Q: The target is a MEKHLA domain-containing protein from the Terrabacteria group.

Target sequence: MIIKLYLLDKIKPKITEISFMIPPVPDTNNQFYLGHINLLRQSYERLIGKTFGPKDLTGLSLAQAIYKAPYVVVSHSTEPDPVFNYANLTAQKLFEFPWAEFCQLPSRQSAEVPNQMERQQLLDTVTRKGFIENYQGIRIAKSGRRFWIKNVTVWNLYDTDGIYQGQGAIYSHWETIG

Starting antibody Fv, numbered sequentially along each chain: VH: QVQLVQSGAEVKKPGSSVKVSCKASGGSISVHYVSWVRQAPGQGLEWMGWIFHKLRLTNYAQKFQGRVIITADESSNTAYMELNSLKSEDTAVYYCAKPDEELLIELRGPFGPTFSIWGQGTMVTVSS VL: DIVLTQTPLSLPVSLGDQASISCRSSQSLLNSDGDTYLHWYLQKPGQSPKLLIYKVSNRFSGVPDRFSGSGSGTDFTLKISRVEAEDLGVYFCSQVTSKNRVTFGAGTKLELK

Predicted starting complex, target first:
Amino acid sequence: MIIKLYLLDKIKPKITEISFMIPPVPDTNNQFYLGHINLLRQSYERLIGKTFGPKDLTGLSLAQAIYKAPYVVVSHSTEPDPVFNYANLTAQKLFEFPWAEFCQLPSRQSAEVPNQMERQQLLDTVTRKGFIENYQGIRIAKSGRRFWIKNVTVWNLYDTDGIYQGQGAIYSHWETIG
Amino acid sequence: QVQLVQSGAEVKKPGSSVKVSCKASGGSISVHYVSWVRQAPGQGLEWMGWIFHKLRLTNYAQKFQGRVIITADESSNTAYMELNSLKSEDTAVYYCAKPDEELLIELRGPFGPTFSIWGQGTMVTVSS
Amino acid sequence: DIVLTQTPLSLPVSLGDQASISCRSSQSLLNSDGDTYLHWYLQKPGQSPKLLIYKVSNRFSGVPDRFSGSGSGTDFTLKISRVEAEDLGVYFCSQVTSKNRVTFGAGTKLELK
């Protein structure tokens, strides 16, 4: 009943549906979202021609290593105001959002208002070109703390049918801004 | 603005093959779908297949499975459609088509191939 | 594959008339993502097709306000509120499946009476 009232006729009820369907934290019970990690790796390798994550790992070991990696890995979905659908532990600590909050966060809200247009132009460019390397930008943690992200790679995600699934980002360098 | 320029008209005999080229300027042929669509004289549009070269993916309409080969060459920014074992009913204008940058930004989601940029068409005539 | 059936196949009009073109699919075009990838193209004589409407109702850049699209599920409509001479030609609907496969309707020829 309530879901019908949010409804269907005008816009997707994205925020309300996400609130009812918060994905569990990555752990062994969900294989650290191995299916999604495979999507990230396969899209990265096909578009960029380099290996995503540790070269010697596959399967659960890879997914666990990415989740616990000392670098940031994040991704967002495909809706018009895309929401994060993955953030590893380092991303959660850096942005000060635990998993459940991160997976409800529109990716645009992790940037300052002036830089949201620059971020949008980046995402539009990546959508057209497939990926970008060596990007940098200013991001915002939950507390309002500002930081540079540097040497960022952003890439489009495509499933085995070639359908766009969103965008991922990986980086190991950031600097707090005073 | 991205433009698609196709190779010239061809006259072929039944049983032979044709390979039509589609060169892009102002954007990459390899990083998104490039489709081939044909139109027989006085008839409608018929999708033949697409290539997403960077992902090494192709998809062919069932009617053309086994007869069509769609390829691309990233260095020349050119896509190709080869149709084998030609018959008189393959007489048609052959178009290449792809989404433009505006459409890719506007759609963003899993929308599949949508055709905002079309080549000028290549007439292929199959006659004995 | 999904079959798109357009009606009418020929639509004679006078300039200034309202025109309505139907596209019916053999199965629902509602994707699991909640979107419908049903598009409309116009092909003028001697020209390549041009995109008019994407995802049922969204006008492509440069398309006049007199064009509108609507529908859901299996039934879709393209309307022209006041036909102008530049609108004459053949209109095609198309769809894209969840497997990125494309089909077209047979076309509707919009022509002067």

A: Every structure and binding outcome here is predicted, and none has been measured.

Q: What does light-chain D35→N do?

A: Computed binding goes up, and this mutant becomes the parent, the design that new swaps are built on and compared with. The position lies in CDR-L1, where neither aspartate nor asparagine keeps steady contact with the target. The swap removes a negative charge while preserving shape, but the contacts do not explain the gain.

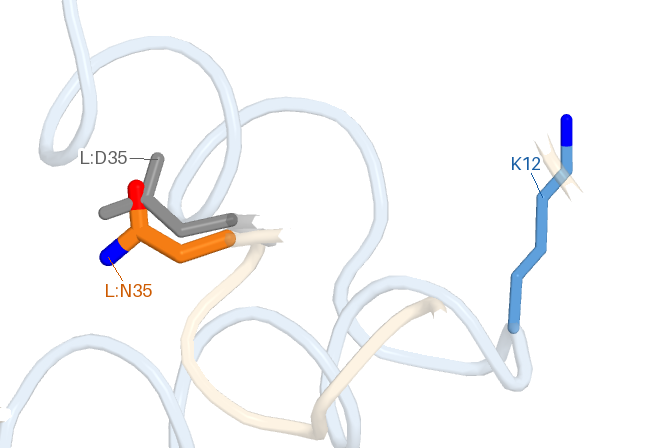
Light-chain D35→N near target K12, with the old side chain gray, the new one orange and target residues blue. Each close-up shows one of several predicted models, with close polar atoms joined by dashes; the text counts only contacts that most of the models share.

Q: What about heavy-chain L55→V together with light-chain N100→H?

A: The predicted effect is strongly negative. In the parent, heavy-chain L55 in CDR-H2 nestles against target R46, L47 and Y158, and its backbone hydrogen-bonds to R46. Light-chain N100 in CDR-L3 bonds to the target's D161 backbone and rests against I163. The mutant cannot be placed reliably on the target. Shorter valine or bulkier histidine could each spoil a close fit, so the blame cannot be assigned.

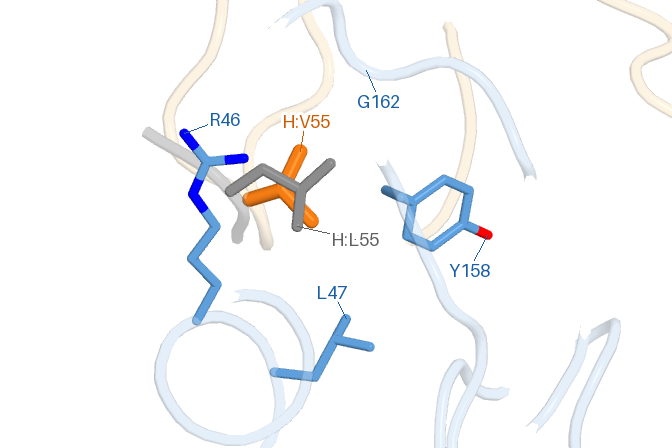
Heavy-chain L55→V with target R46, L47, Y158 and G162.

Q: How does heavy-chain R108→A fare?

A: Computed binding goes down. This CDR-H3 arginine forms a salt bridge with D124 on a target helix, whereas alanine only grazes target Y164. Losing the long, positive side chain that reaches the aspartate probably accounts for the drop.

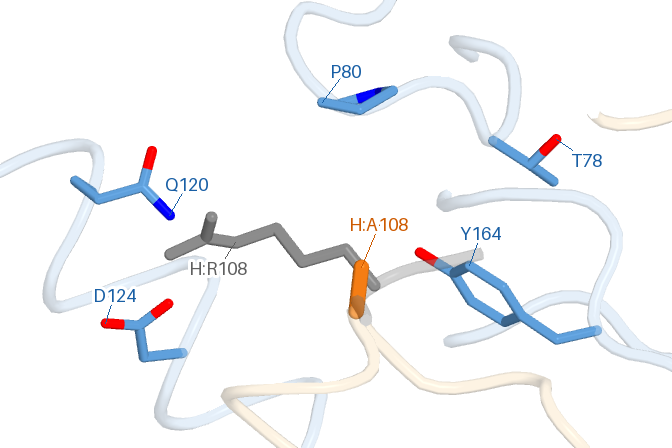
Heavy-chain R108→A with target T78, P80, Q120, D124 and Y164.

Q: And heavy-chain K54→Y, in CDR-H2?

A: Its predicted effect is negative. Lysine and tyrosine both just brush target R46 and L47, so the aromatic ring finds no extra grip. Elsewhere, heavy-chain R108 gains a hydrogen bond to target T127, and light-chain K99 settles against target D161. These contacts leave the decline unexplained.

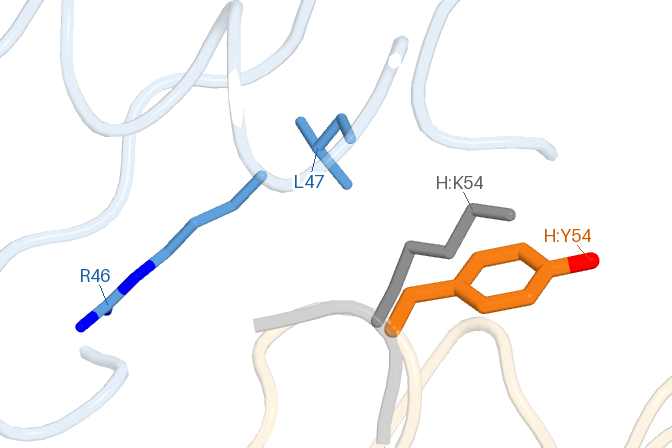
Heavy-chain K54→Y beside target R46 and L47.

Q: What happens with light-chain S98→K?

A: Computed binding is essentially unchanged, and the parent stays. At this CDR-L3 position, either side chain makes only glancing contact with target I163. The added positive charge seems to find no partner.

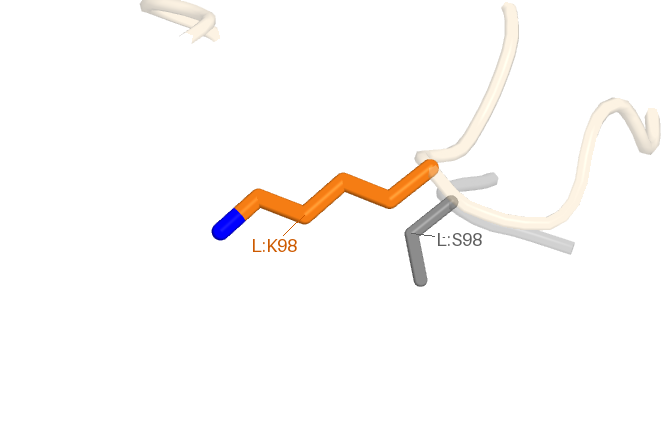
Light-chain S98→K, with no target residue close enough to be drawn.

Q: Does heavy-chain L57→V make a difference?

A: The predicted effect is neutral, so the swap is not kept. Leucine in CDR-H2 lies against target T160, while valine meets neighboring D161 in a shifted pose. Heavy-chain I105 loses contact with target R128, heavy-chain R108 loses its salt bridge, and light-chain N100 loses its hydrogen bond to the target's D161 backbone. Why these losses cost so little is unclear.

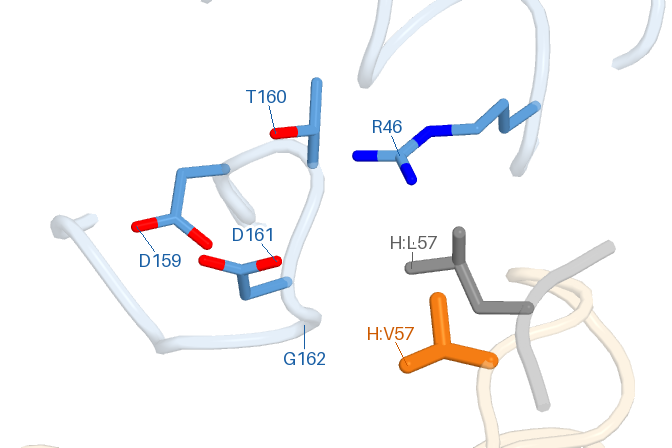
Heavy-chain L57→V with target R46 and the D159 to G162 stretch.

Q: Suppose heavy-chain K54→A is paired with heavy-chain R108→N?

A: Down goes computed binding. Alanine at 54 skims target R46 and L47, as lysine does. Asparagine at 108 gives up the salt bridge to target D124 for a faint touch on P80, and heavy-chain E101 also loses its salt bridge to target R128. The result fits the earlier cost of replacing the arginine, though the swap at 54 may contribute.

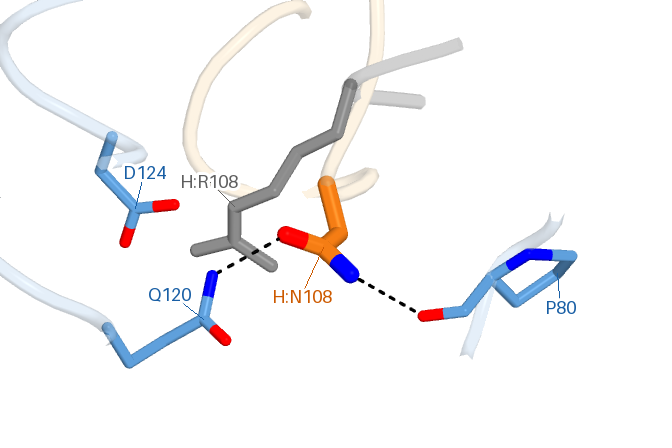
Heavy-chain R108→N with target P80, Q120 and D124, the old binder laid onto the new pose.

Q: What comes of heavy-chain F52→T?

A: Computed binding falls sharply. The CDR-H2 phenylalanine lies against Y158 on a target strand, and with threonine no dependable pose emerges. A small, polar side chain cannot supply the ring's broad nonpolar face, which suggests that this aromatic contact anchors the interface.

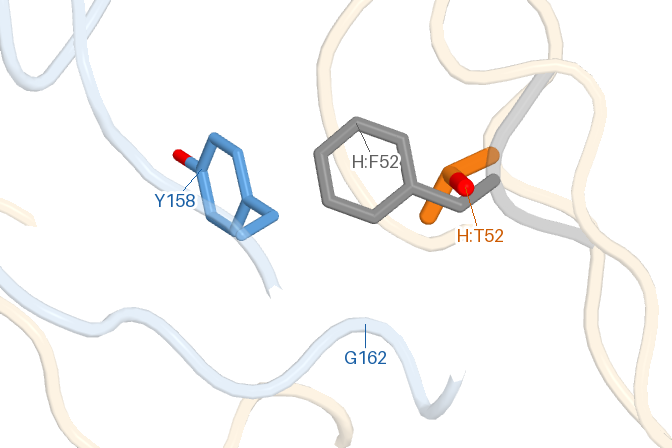
Heavy-chain F52→T with target Y158 and G162.

Q: And heavy-chain E101→W, in CDR-H3?

A: Computed binding holds about level, and the parent is retained. Glutamate both presses against target R128 and forms a salt bridge with it. Tryptophan keeps the close contact without the charge. Heavy-chain Y33 gains contact with target G162, while heavy-chain I105 loses its hold on R128. Aromatic rings pair well with arginine, which may make up for the missing bridge.

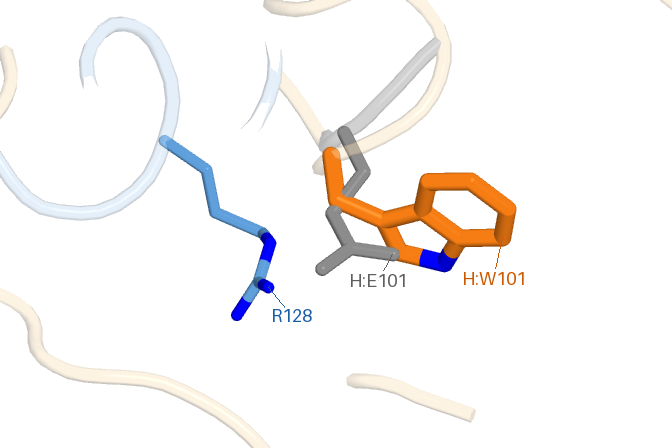
Heavy-chain E101→W beside target R128.

Q: How about heavy-chain V31→D?

A: The predicted effect is negative. Valine in CDR-H1 lightly touches target R128 and K129. Aspartate might seem suited to those positive residues, but it forms no salt bridge and only grazes R128. Next door, heavy-chain H32 loses its hydrogen bond and close contact with R128, although heavy-chain F111 gains contact with target Y164. An unpaired charge may unsettle this loop.

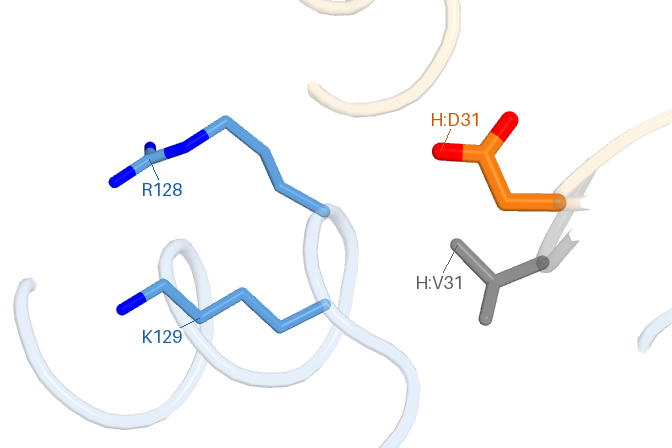
Heavy-chain V31→D with target R128 and K129.

Q: What do heavy-chain H32→Q and P99→A do together?

A: They raise computed binding, and both pass into the new parent. Histidine in CDR-H1 leans on target R128 and hydrogen-bonds to its backbone, whereas glutamine merely brushes target Y158. Position 99 in CDR-H3 has no lasting target contact with either residue. Replacing proline could free the loop's backbone, but the contacts do not explain the improvement, and neither swap can be credited alone.

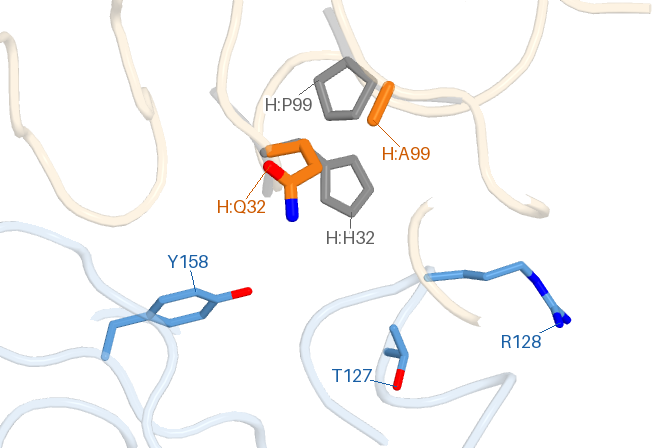
Heavy-chain H32→Q and P99→A with target T127, R128 and Y158.

Q: What follows from heavy-chain L55→Y with G109→R?

A: There is a steep drop in computed binding. In the parent, leucine fits against target R46, L47 and Y158, and the CDR-H3 glycine sits lightly by target T78 and Y164. The mutant has no trustworthy pose. Both swaps add bulk, so crowding at either site is plausible, and arginine may also disfavor a backbone shape that glycine allows.

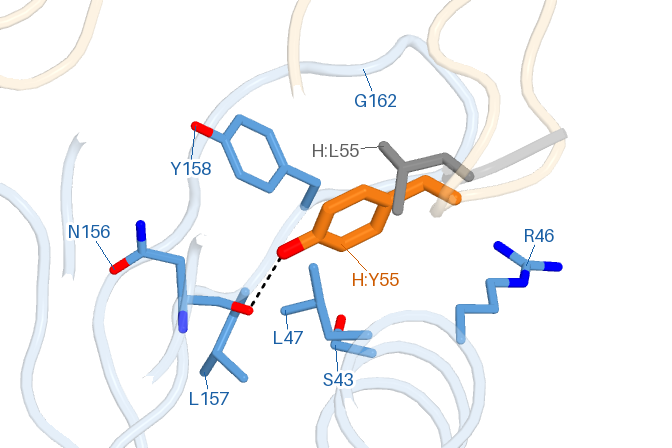
Heavy-chain L55→Y with surrounding target residues, including R46, L47 and Y158.

Q: What if the swap is heavy-chain E101→T?

A: The predicted effect is heavily negative. Glutamate's salt bridge and close contact with target R128 give way to slight touches on D124, T127 and R128. Heavy-chain L104 gains contact with target T127, but heavy-chain I105 comes away from R128 and light-chain N100 loses its bond to the target's D161 backbone. Since tryptophan is tolerated in the earlier parent, the position seems to need either charge or enough size to engage R128, and threonine offers neither.

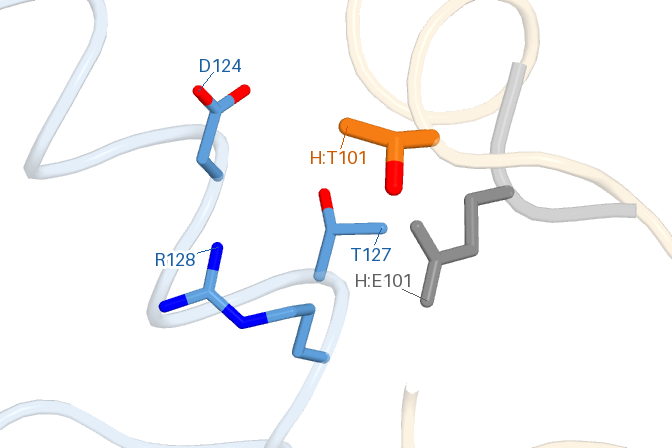
Heavy-chain E101→T with target D124, T127 and R128.

Q: Where does heavy-chain L57→Q lead?

A: To lower computed binding. In this parent, leucine only skims the target loop from D159 to G162. Glutamine hydrogen-bonds to the backbone of T160 and G162 and lies against D161, while heavy-chain P110 gains contact with target Y164. Light-chain N100 loses its bond to D161, but that also happens with the neutral valine swap, so it cannot be the whole explanation. The new bonds may not repay the cost of drawing a polar amide out of water.

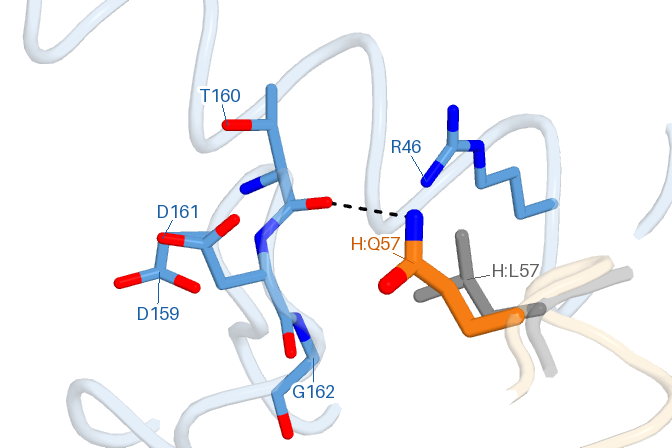
Heavy-chain L57→Q with target R46 and the D159 to G162 stretch.

Q: How do heavy-chain V31→I and I105→L fare as a pair?

A: The predicted effect is positive, making this mutant the parent. At 31, isoleucine rests against target K129, as valine does in the preceding parent. At 105 in CDR-H3, leucine keeps isoleucine's contacts with target D124 and R128 and adds T127. Both swaps may improve the nonpolar fit along this helix, whose polar side chains have carbon-rich parts to lean on, but their shares cannot be separated.

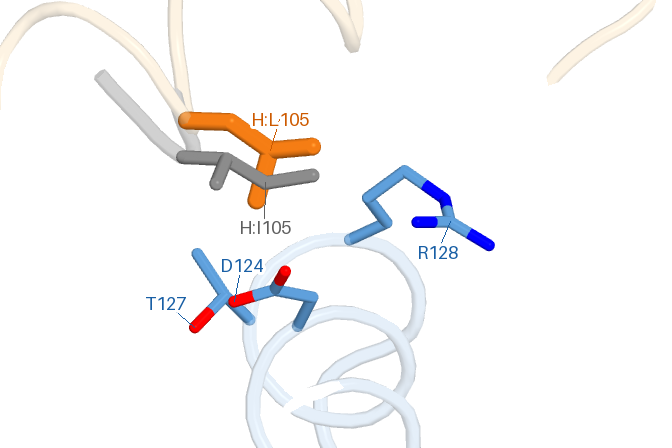
Heavy-chain I105→L with target D124, T127 and R128.

Q: And heavy-chain I31→V combined with P110→T?

A: Computed binding declines, so neither is kept. Position 31 still meets target K129, and position 110 in CDR-H3 still meets target T78. The unchanged partners offer no explanation. Valine's smaller surface or the loss of proline's rigidity could be responsible.

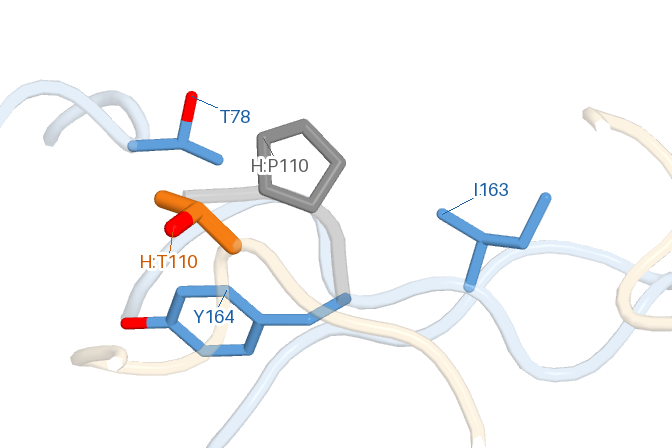
Heavy-chain P110→T with target T78, I163 and Y164.

Q: Which design comes out best overall?

A: The one carrying light-chain D35→N and heavy-chain V31→I, H32→Q, P99→A and I105→L. Its predicted binding is far better than the starting design's, and its modelled interface is moderately confident.

Final sequence: VH: QVQLVQSGAEVKKPGSSVKVSCKASGGSISIQYVSWVRQAPGQGLEWMGWIFHKLRLTNYAQKFQGRVIITADESSNTAYMELNSLKSEDTAVYYCAKADEELLLELRGPFGPTFSIWGQGTMVTVSS VL: DIVLTQTPLSLPVSLGDQASISCRSSQSLLNSDGNTYLHWYLQKPGQSPKLLIYKVSNRFSGVPDRFSGSGSGTDFTLKISRVEAEDLGVYFCSQVTSKNRVTFGAGTKLELK

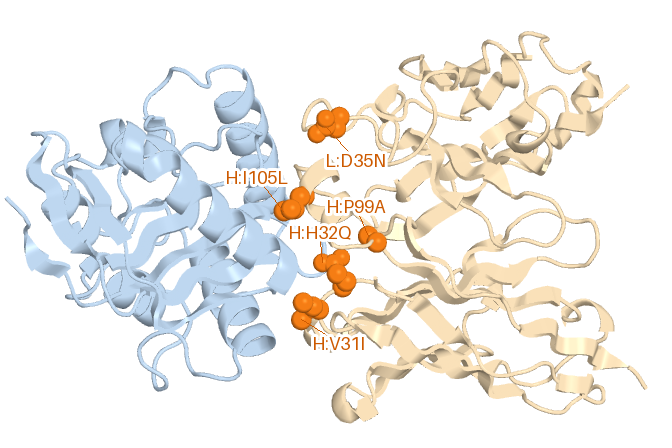
The final complex, with the target pale blue, the binder pale orange and side chains that differ from the start as orange spheres.

Q: What does this target want from a binder?

A: Around target L47 and Y158, the predictions favor an aromatic ring at heavy-chain 52, the clearest anchor. Leucine at heavy-chain 55 also seems worth keeping, though it is only ever swapped alongside another residue.

Along the target helix from D124 to K129, they favor glutamate at heavy-chain 101, with tryptophan a possible substitute, and nonpolar isoleucine at 31 together with leucine at 105. Arginine is preferred at heavy-chain 108, although its salt bridge is not among the final model's main contacts.

The target's loops call for polar partners and a close fit. In the final model, light-chain K99 pairs with D161, while light-chain N100 and heavy-chain Y33 hydrogen-bond to the backbone of D161 and G162. Heavy-chain G109 and P110 meet target T78, and heavy-chain F111 covers Y164.

On the heavy chain, the predictions argue against threonine at 52 or 101, aspartate at 31, tyrosine at 54, glutamine at 57 and a short, neutral residue at 108. Extra hydrogen bonds do not guarantee a computed gain, and a swap with no steady target contact, such as light-chain D35→N, can still bring one.